# Substitutions in a minibinder against an Agenet domain-containing protein

The target is an Agenet domain-containing protein from Pentapetalae.

Target sequence: MAFHSKHSFQRGDQVEVSSNMEGFLGSFWKATIVANMGSNYVVEYEDLLEEHDESTLLRETVRANQVRPRPPGVVPSRFSNNDKVDAFYRDGWWVGKISGSEGSDKYHVFFETTGEEIAYPISELRFHLDWRNGKWVSPKNSSKKRRRGVHELVSQEE

Starting binder: MSFREEVEELLDEVIYMLEERGNSYVGVKVLRRFAKELIATGSSEEIELFFELVDERLSGISDPALPRTIIAVRKRGEEKREELRREQ

Predicted structure:
Amino acid sequence: MAFHSKHSFQRGDQVEVSSNMEGFLGSFWKATIVANMGSNYVVEYEDLLEEHDESTLLRETVRANQVRPRPPGVVPSRFSNNDKVDAFYRDGWWVGKISGSEGSDKYHVFFETTGEEIAYPISELRFHLDWRNGKWVSPKNSSKKRRRGVHELVSQEE
Amino acid sequence: MSFREEVEELLDEVIYMLEERGNSYVGVKVLRRFAKELIATGSSEEIELFFELVDERLSGISDPALPRTIIAVRKRGEEKREELRREQ
């Protein structure tokens, strides 16, 4: 049987799930694919437990567009103000924006959803990337400011 | 098992998930699910009591999703209570 190119995930693939639950927009959660059901996947979360059974990892059926690979493990050396980032908090990644720094290894992150500004060590931060059409891209500026075409340079096919 | 006792038991579970397990996702999901079911089928008095207990028990908890979830379900609860008043 000839091999066919796939854009889908298979059982055992390590992924992140983008939550669409109200209050959780802009969060990403580590998971593993349990089953591919076409337009949906069954996933098992790595760090979340079932409501009524603390010995069992939480499983959910999610839409395919909520699932992405784990982002590249690029370690940032620093951030600039207004960089879009994800901050790690309670086993999930939460989208925010750099709003300041403290010394060389701590940054303030502003969260539009709560209006809070919280300090994080750089080890708990990552650049926010979007997964689009099989490629990692930098988010477009939401303002009219221009950035060099970084989103065209990131490729997952490698 | 009265309605108040049912809500107190729910909130104990939510607090345990948020503070002792640090599990924002499941704790908030459980709260949201209960609230939506209550709003769909509950009386104006039950909805009012539920949010009184939520305010009493959860107001001091720091969590990234909890405040937005409470705001959204409260808005729906107030809309349902207004609907129930008009039907009387």

All structures and effects on binding described here are computed predictions, not measurements.

## 1. What happens to binding when the binder carries R21L+V28L+A65Y+R68Y?

In the starting binder, the first parent, R21 forms a salt bridge with target E54. V28 touches target F24, A65 target F24 and W94, and R68 target G23 and T113.

Binding probably deteriorates. No reliable pose emerges, though tyrosine may be too large for the space around A65.

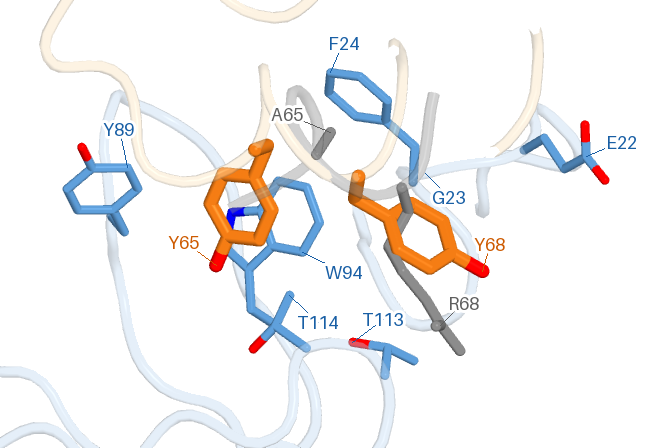
R68Y and A65Y near target F24, W94 and T113, with old side chains gray, new ones orange and target residues blue. Dashes in these pictures mark polar contacts in a single prediction; the text follows the consensus of the predictions, so the two can differ.

## 2. If E13W+G22I+Y25I+R33L were the only difference from the parent, would binding remain the same?

Binder E13 lies near target E51, which pairs with binder R33. G22 grazes target R90, while Y25 nestles among target M21, F24, W29, L48 and L58 and hydrogen-bonds to target E60.

No, it is predicted to decrease sharply. The pose is uncertain, but losing the well-connected Y25 is a plausible cause.

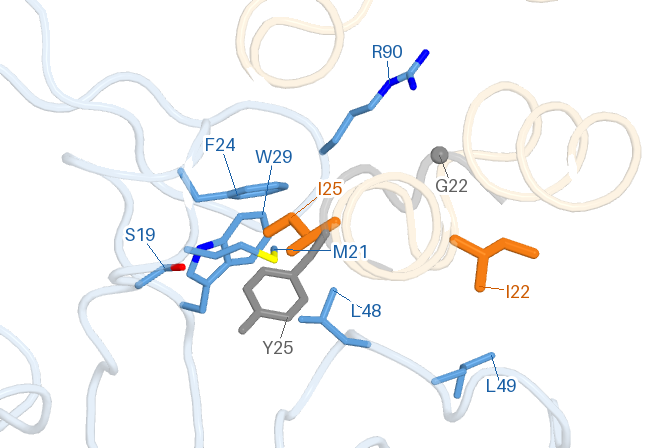
Y25I and G22I overlaid on the parent's pose, near target M21, F24 and R90.

## 3. How does Y16I+Y25E+K29H+R68M change affinity?

Binder Y16 hydrogen-bonds to target E54, Y25 and K29 engage target M21 and E60, and R68 touches target G23 and T113.

It probably lowers it greatly, leaving no dependable pose. Glutamate at position 25 seems ill suited to a hydrophobic patch beside an acid, though its effect is not isolated.

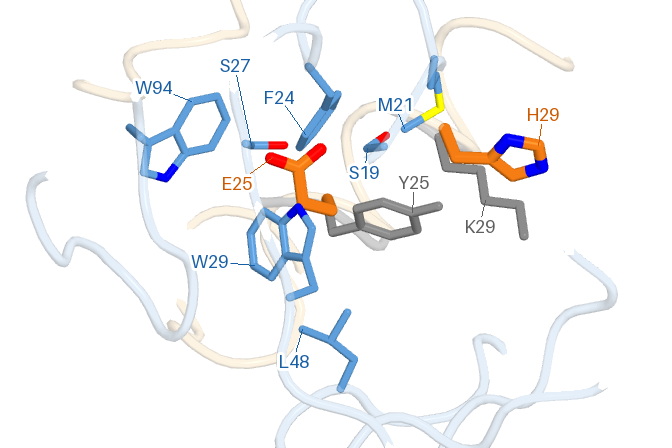
Y25E and K29H overlaid on the parent's pose, near target M21, F24 and L48.

## 4. What's the binding verdict on E52D+S62P?

Binder E52 has no lasting target contact, and loop residue S62 brushes target Y89 and R90.

Indifferent: no real change is predicted, so the parent stays. D52 remains unengaged, and a new backbone hydrogen bond from P62 to target Y89 apparently adds little.

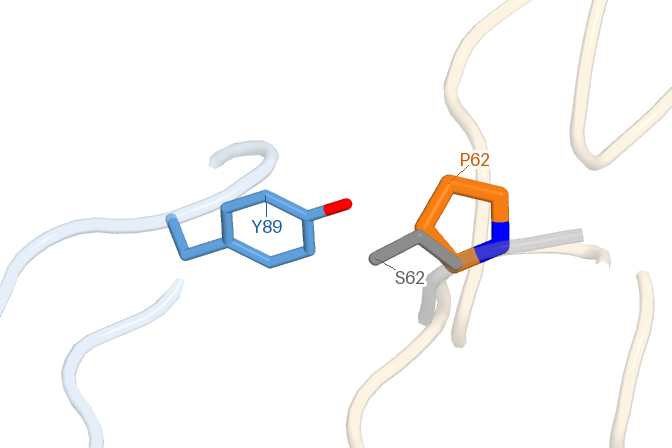
S62P beside target Y89.

## 5. What happens to binding when the binder carries R32S+S62D?

Binder R32, in helix 2, rests on target M21, while S62 only skims the target.

Binding probably improves, and this variant becomes the parent. D62 makes backbone hydrogen bonds to target Y89 and R90, plus another bond to that tyrosine. S32 hardly engages, but K36 now pairs with target E22 and I71 meets target T114. A better-anchored loop may help, though either substitution could be responsible.

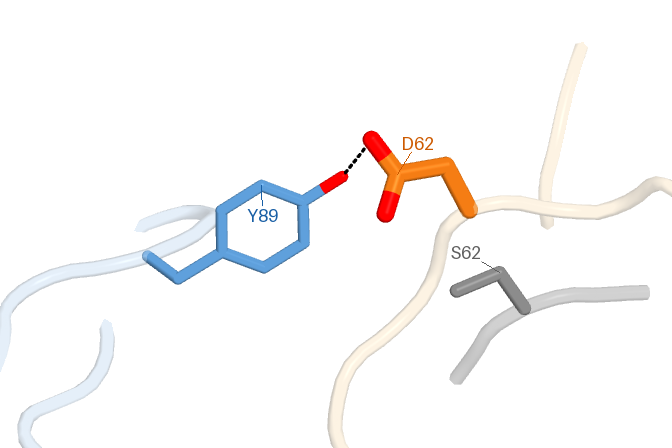
S62D beside target Y89.

## 6. If G22K+N23D+S24D+V26Q were the only difference, would binding remain the same?

Around the start of binder helix 2, G22 grazes target R90, N23 hydrogen-bonds to the backbone of target L49, S24 brushes target F24, and V26 touches target E51.

No, it is predicted to increase, making this the parent. D24 forms a salt bridge with target R90. Q26 takes over the bond to target L49 and lies against target E50 and E51. These gains may outweigh the like charges of K22 and target R90, and the loss of bonds from binder Y16 and D63.

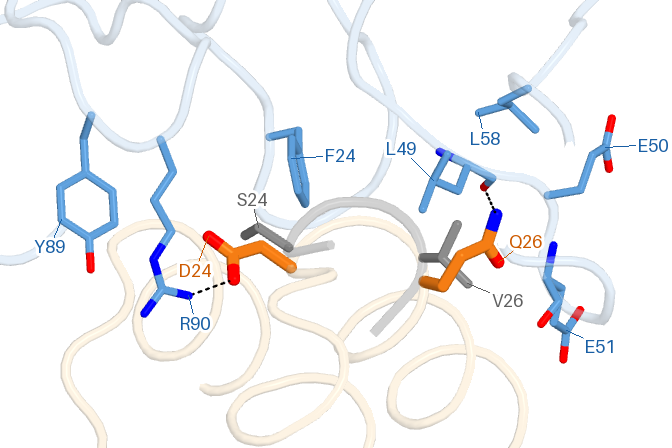
V26Q and S24D with target L49, E50, E51 and R90.

## 7. How does P64Q+T69Y change affinity?

Binder P64 sits against target Y89 and W94, and T69 hydrogen-bonds to the backbone of target E22.

It probably raises it, and both substitutions are carried forward. Q64 keeps proline's contacts, reaches target F111 and hydrogen-bonds to target Y120. Y69 leans on target E22, and D63 regains its salt bridge with target R90. Glutamine plausibly suits this aromatic cluster by combining reach with a polar tip.

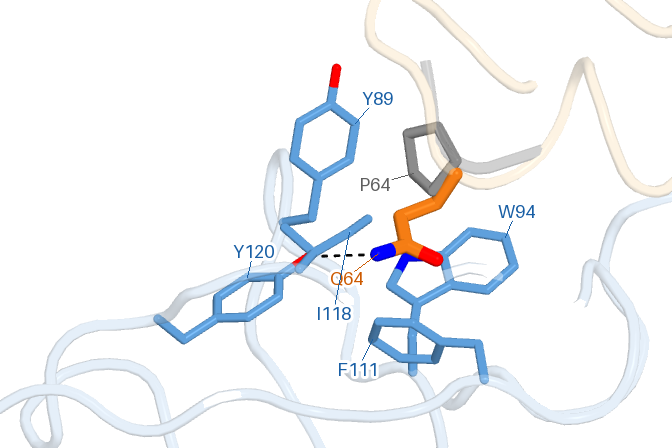
P64Q among target Y89, W94, F111 and Y120.

## 8. What's the binding verdict on M17R+R76Y?

Binder M17 skims target E51, and R76 pairs with target E22.

Indifferent: predicted binding holds, and the parent stays. R17 hydrogen-bonds to the backbone of target E51, but R21 loses its equivalent bond and Y76 finds no steady partner. Gains and losses may cancel.

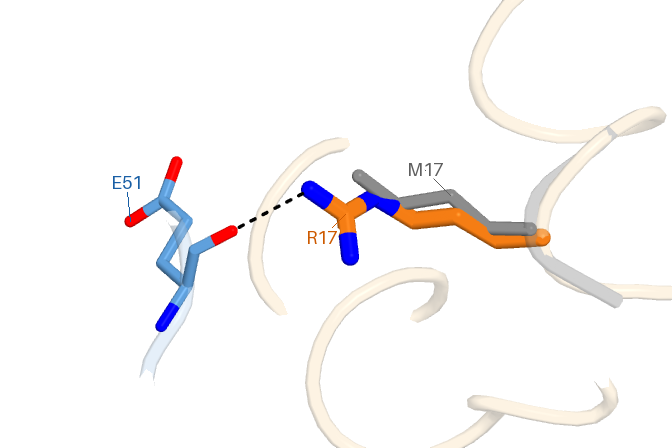
M17R beside target E51.

## 9. What happens to binding when the binder carries Q64V+I71L?

Binder Q64 occupies the target's aromatic cluster, and I71 touches target T114.

Binding probably deteriorates severely. V64 reaches only target Y89, and neither L71 nor P67 holds on to target T114. Valine seems too short, and its side chain cannot hydrogen-bond.

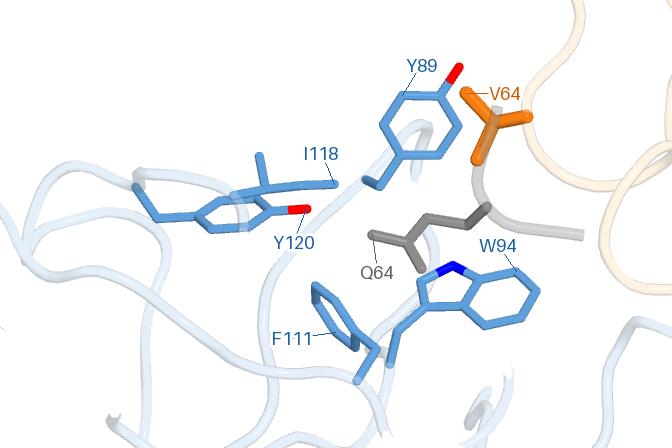
Q64V with target Y89, W94, F111 and Y120.

## 10. If K22R+Q64D were the only difference, would binding remain the same?

Binder K22 lies against target R90, while Q64 bonds to target Y120 within the cluster.

No, a steep decrease is predicted. R22 only grazes target R90, D64 retains just target Y89, and binder L18 and D62 lose backbone hydrogen bonds. Aspartate is probably too short, and its charge costly to bury.

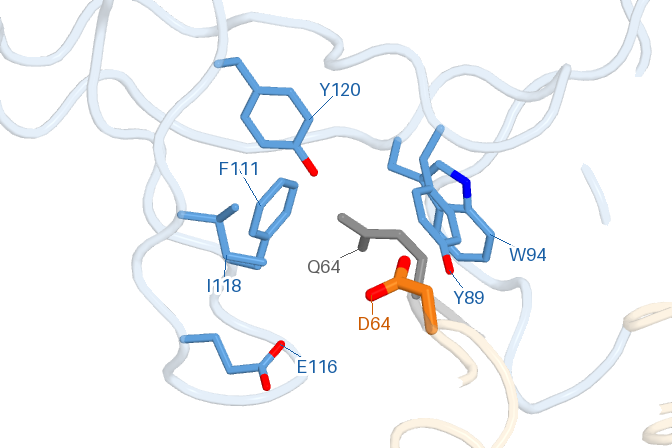
Q64D with target Y89, W94, E116 and Y120.

## 11. How does R21N+D62L+A65W+R68V change affinity?

Binder R21 bonds to target E51 and E54, and D62 to target Y89. A65 and R68, in helix 4, both touch target W94.

It probably lowers it greatly. With no trustworthy pose, crowding by W65 and lost polar contacts are only possible explanations.

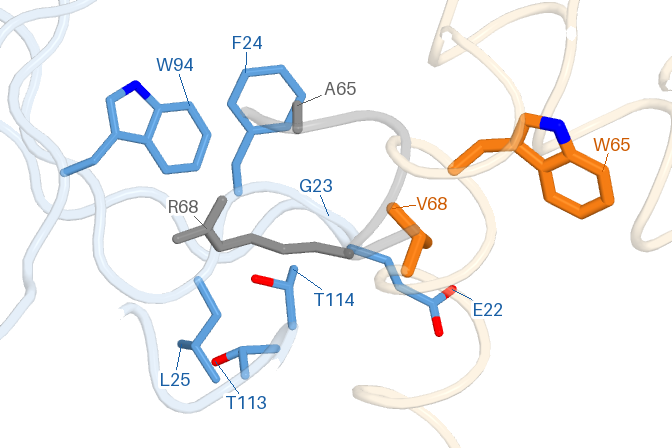
R68V and A65W overlaid on the parent's pose, near target F24, W94 and T113.

## 12. What's the binding verdict on Q26Y+V28Y?

Binder Q26 engages target L49, E50 and E51, and V28 touches target M21 and F24.

Unfavorable: much weaker binding is expected. Y26 keeps only target E51, and Y28 only target F24. The larger rings reach fewer partners, suggesting a poor fit along helix 2.

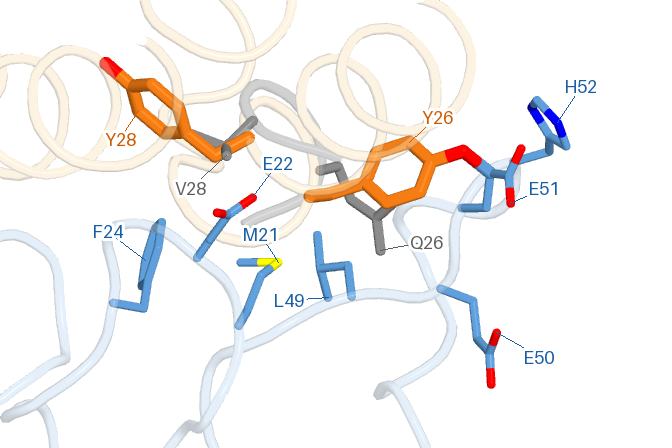
Q26Y and V28Y with target M21, F24, L49 and E51.

## 13. What happens to binding when the binder carries R21N+D62I?

Binder R21 pairs with target E54 and bonds to the backbone of target E51. The backbone of D62 bonds to target Y89.

Binding probably deteriorates sharply, and the binder cannot be placed reliably. Asparagine lacks arginine's reach and charge, while branched isoleucine may distort the loop.

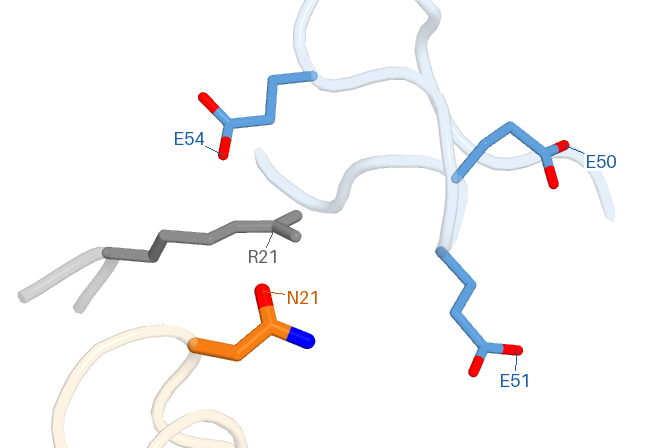
R21N overlaid on the parent's pose, near target E50, E51 and E54.

## 14. If L18D+K22V+Y25N+D62M were the only difference, would binding remain the same?

Binder L18 and K22 contact target R90, Y25 covers the patch around target F24, and D62 bonds to target Y89.

No, it is predicted to fall greatly. The pose is unresolved, but removing Y25's ring is again a likely contributor.

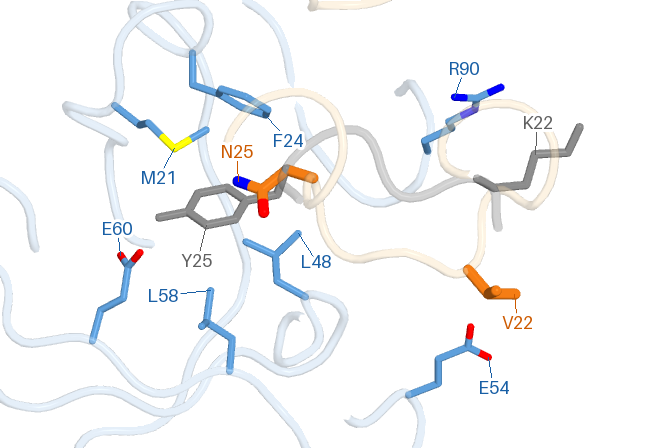
Y25N and K22V overlaid on the parent's pose, near target F24, E60 and R90.

## 15. How does L18E+D63Q change affinity?

Both binder residues hold target R90, L18 through its backbone and D63 through a salt bridge.

It probably lowers it substantially. E18 merely brushes target R90 and Q63 target E116, while binder R21, K22 and Q26 also lose contacts. A charge at position 18 may unsettle helix 1 and its neighbors.

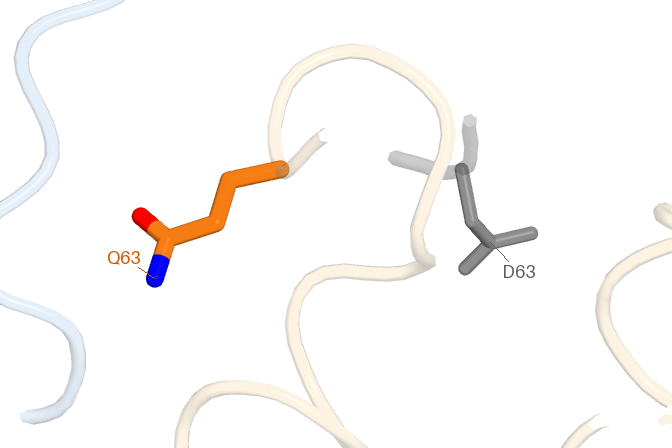
D63Q with the parent overlaid on the new pose and no target residue near enough to draw.

## 16. What's the binding verdict on K22D+D63W+A65V+P67Y?

Binder K22 and D63 contact target R90, A65 sits against target F24 and W94, and P67 touches target T114.

Unfavorable: far weaker binding is predicted, with no convincing pose. Three bulkier residues around the start of helix 4 may obstruct a close approach.

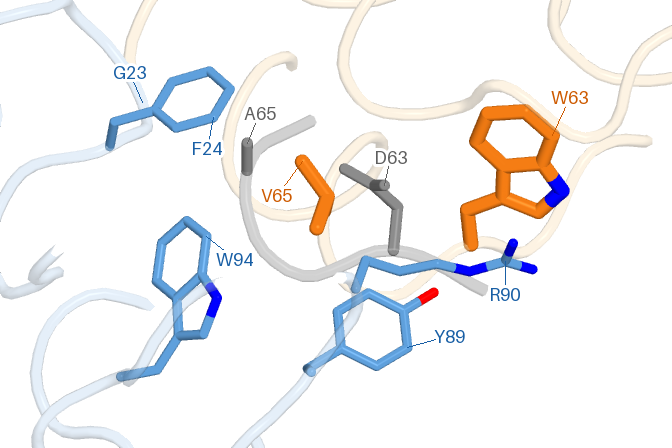
A65V and D63W with target F24, Y89, R90 and W94.

## 17. What happens to binding when the binder carries K29M+D63Y?

Binder K29 skims target M21, and D63 pairs with target R90.

Binding probably stays level, so the parent is kept. M29 rests on target M21, and Y63 on target Y89 and I118. The added packing may compensate for the lost salt bridge.

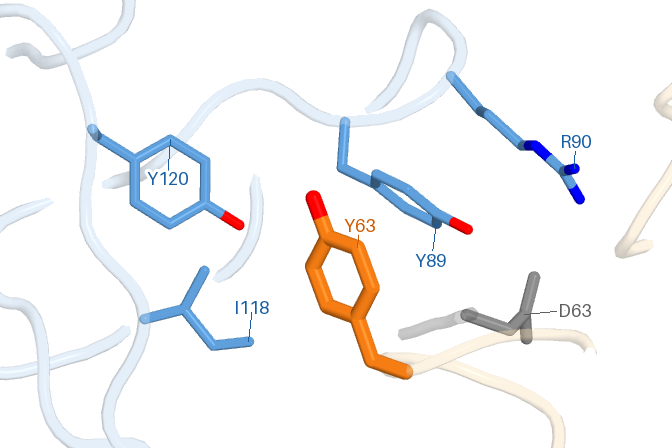
D63Y with target Y89, R90 and I118.

## 18. If L18Y+K22E+Q64I+R68M were the only difference, would binding remain the same?

Binder L18 and K22 contact target R90, Q64 sits in the aromatic cluster, and R68 touches target G23, W94 and T113.

No, a large decrease is expected. Binder Y18 and E22 scarcely reach target R90, and D24 loses its salt bridge there. I64 misses target F111 and Y120. M68 picks up target F111 and T114, apparently too little to replace the lost polar bonds.

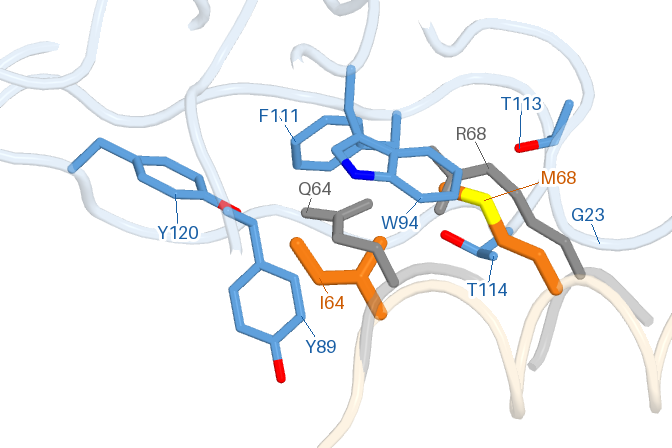
R68M and Q64I with target W94, F111, T114 and Y120.

## Which design comes out best?

Variant 7 is predicted to bind far better than the start, carrying G22K+N23D+S24D+V26Q+R32S+S62D+P64Q+T69Y.

Final binder: MSFREEVEELLDEVIYMLEERKDDYQGVKVLSRFAKELIATGSSEEIELFFELVDERLSGIDDQALPRYIIAVRKRGEEKREELRREQ

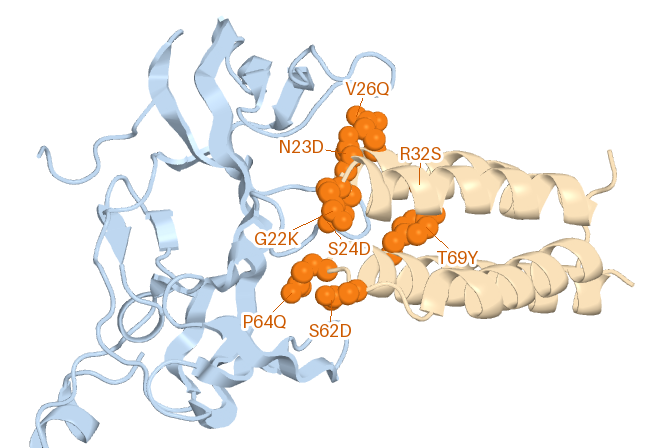
The final complex, with the target pale blue, the binder pale orange and side chains that differ from the start as orange spheres.

## What does this target want from a binder?

The predictions favor closely fitted packing edged with polar bonds, although substitutions always come in groups, so individual roles are inferred. On binder helix 2, they favor tyrosine at 25 for the hydrophobic patch and target E60, glutamine at 26 for the backbone of target L49, and compact valine at 28. At the aromatic cluster, they favor glutamine at 64, long enough to bond to target Y120, beside a small alanine at 65.

Around these sites, they favor arginine at 21 for target E54, aspartate at 24 and leucine at 18 near target R90, and aspartate at 62 beside target Y89. Position 63 accepts aspartate or, alongside K29M, tyrosine.

The predictions argue against replacing binder L18, R21, Y25 or R68, enlarging positions 26, 28 or 65, putting large hydrophobic side chains at 62, or trading Q64 for a shorter or nonpolar residue.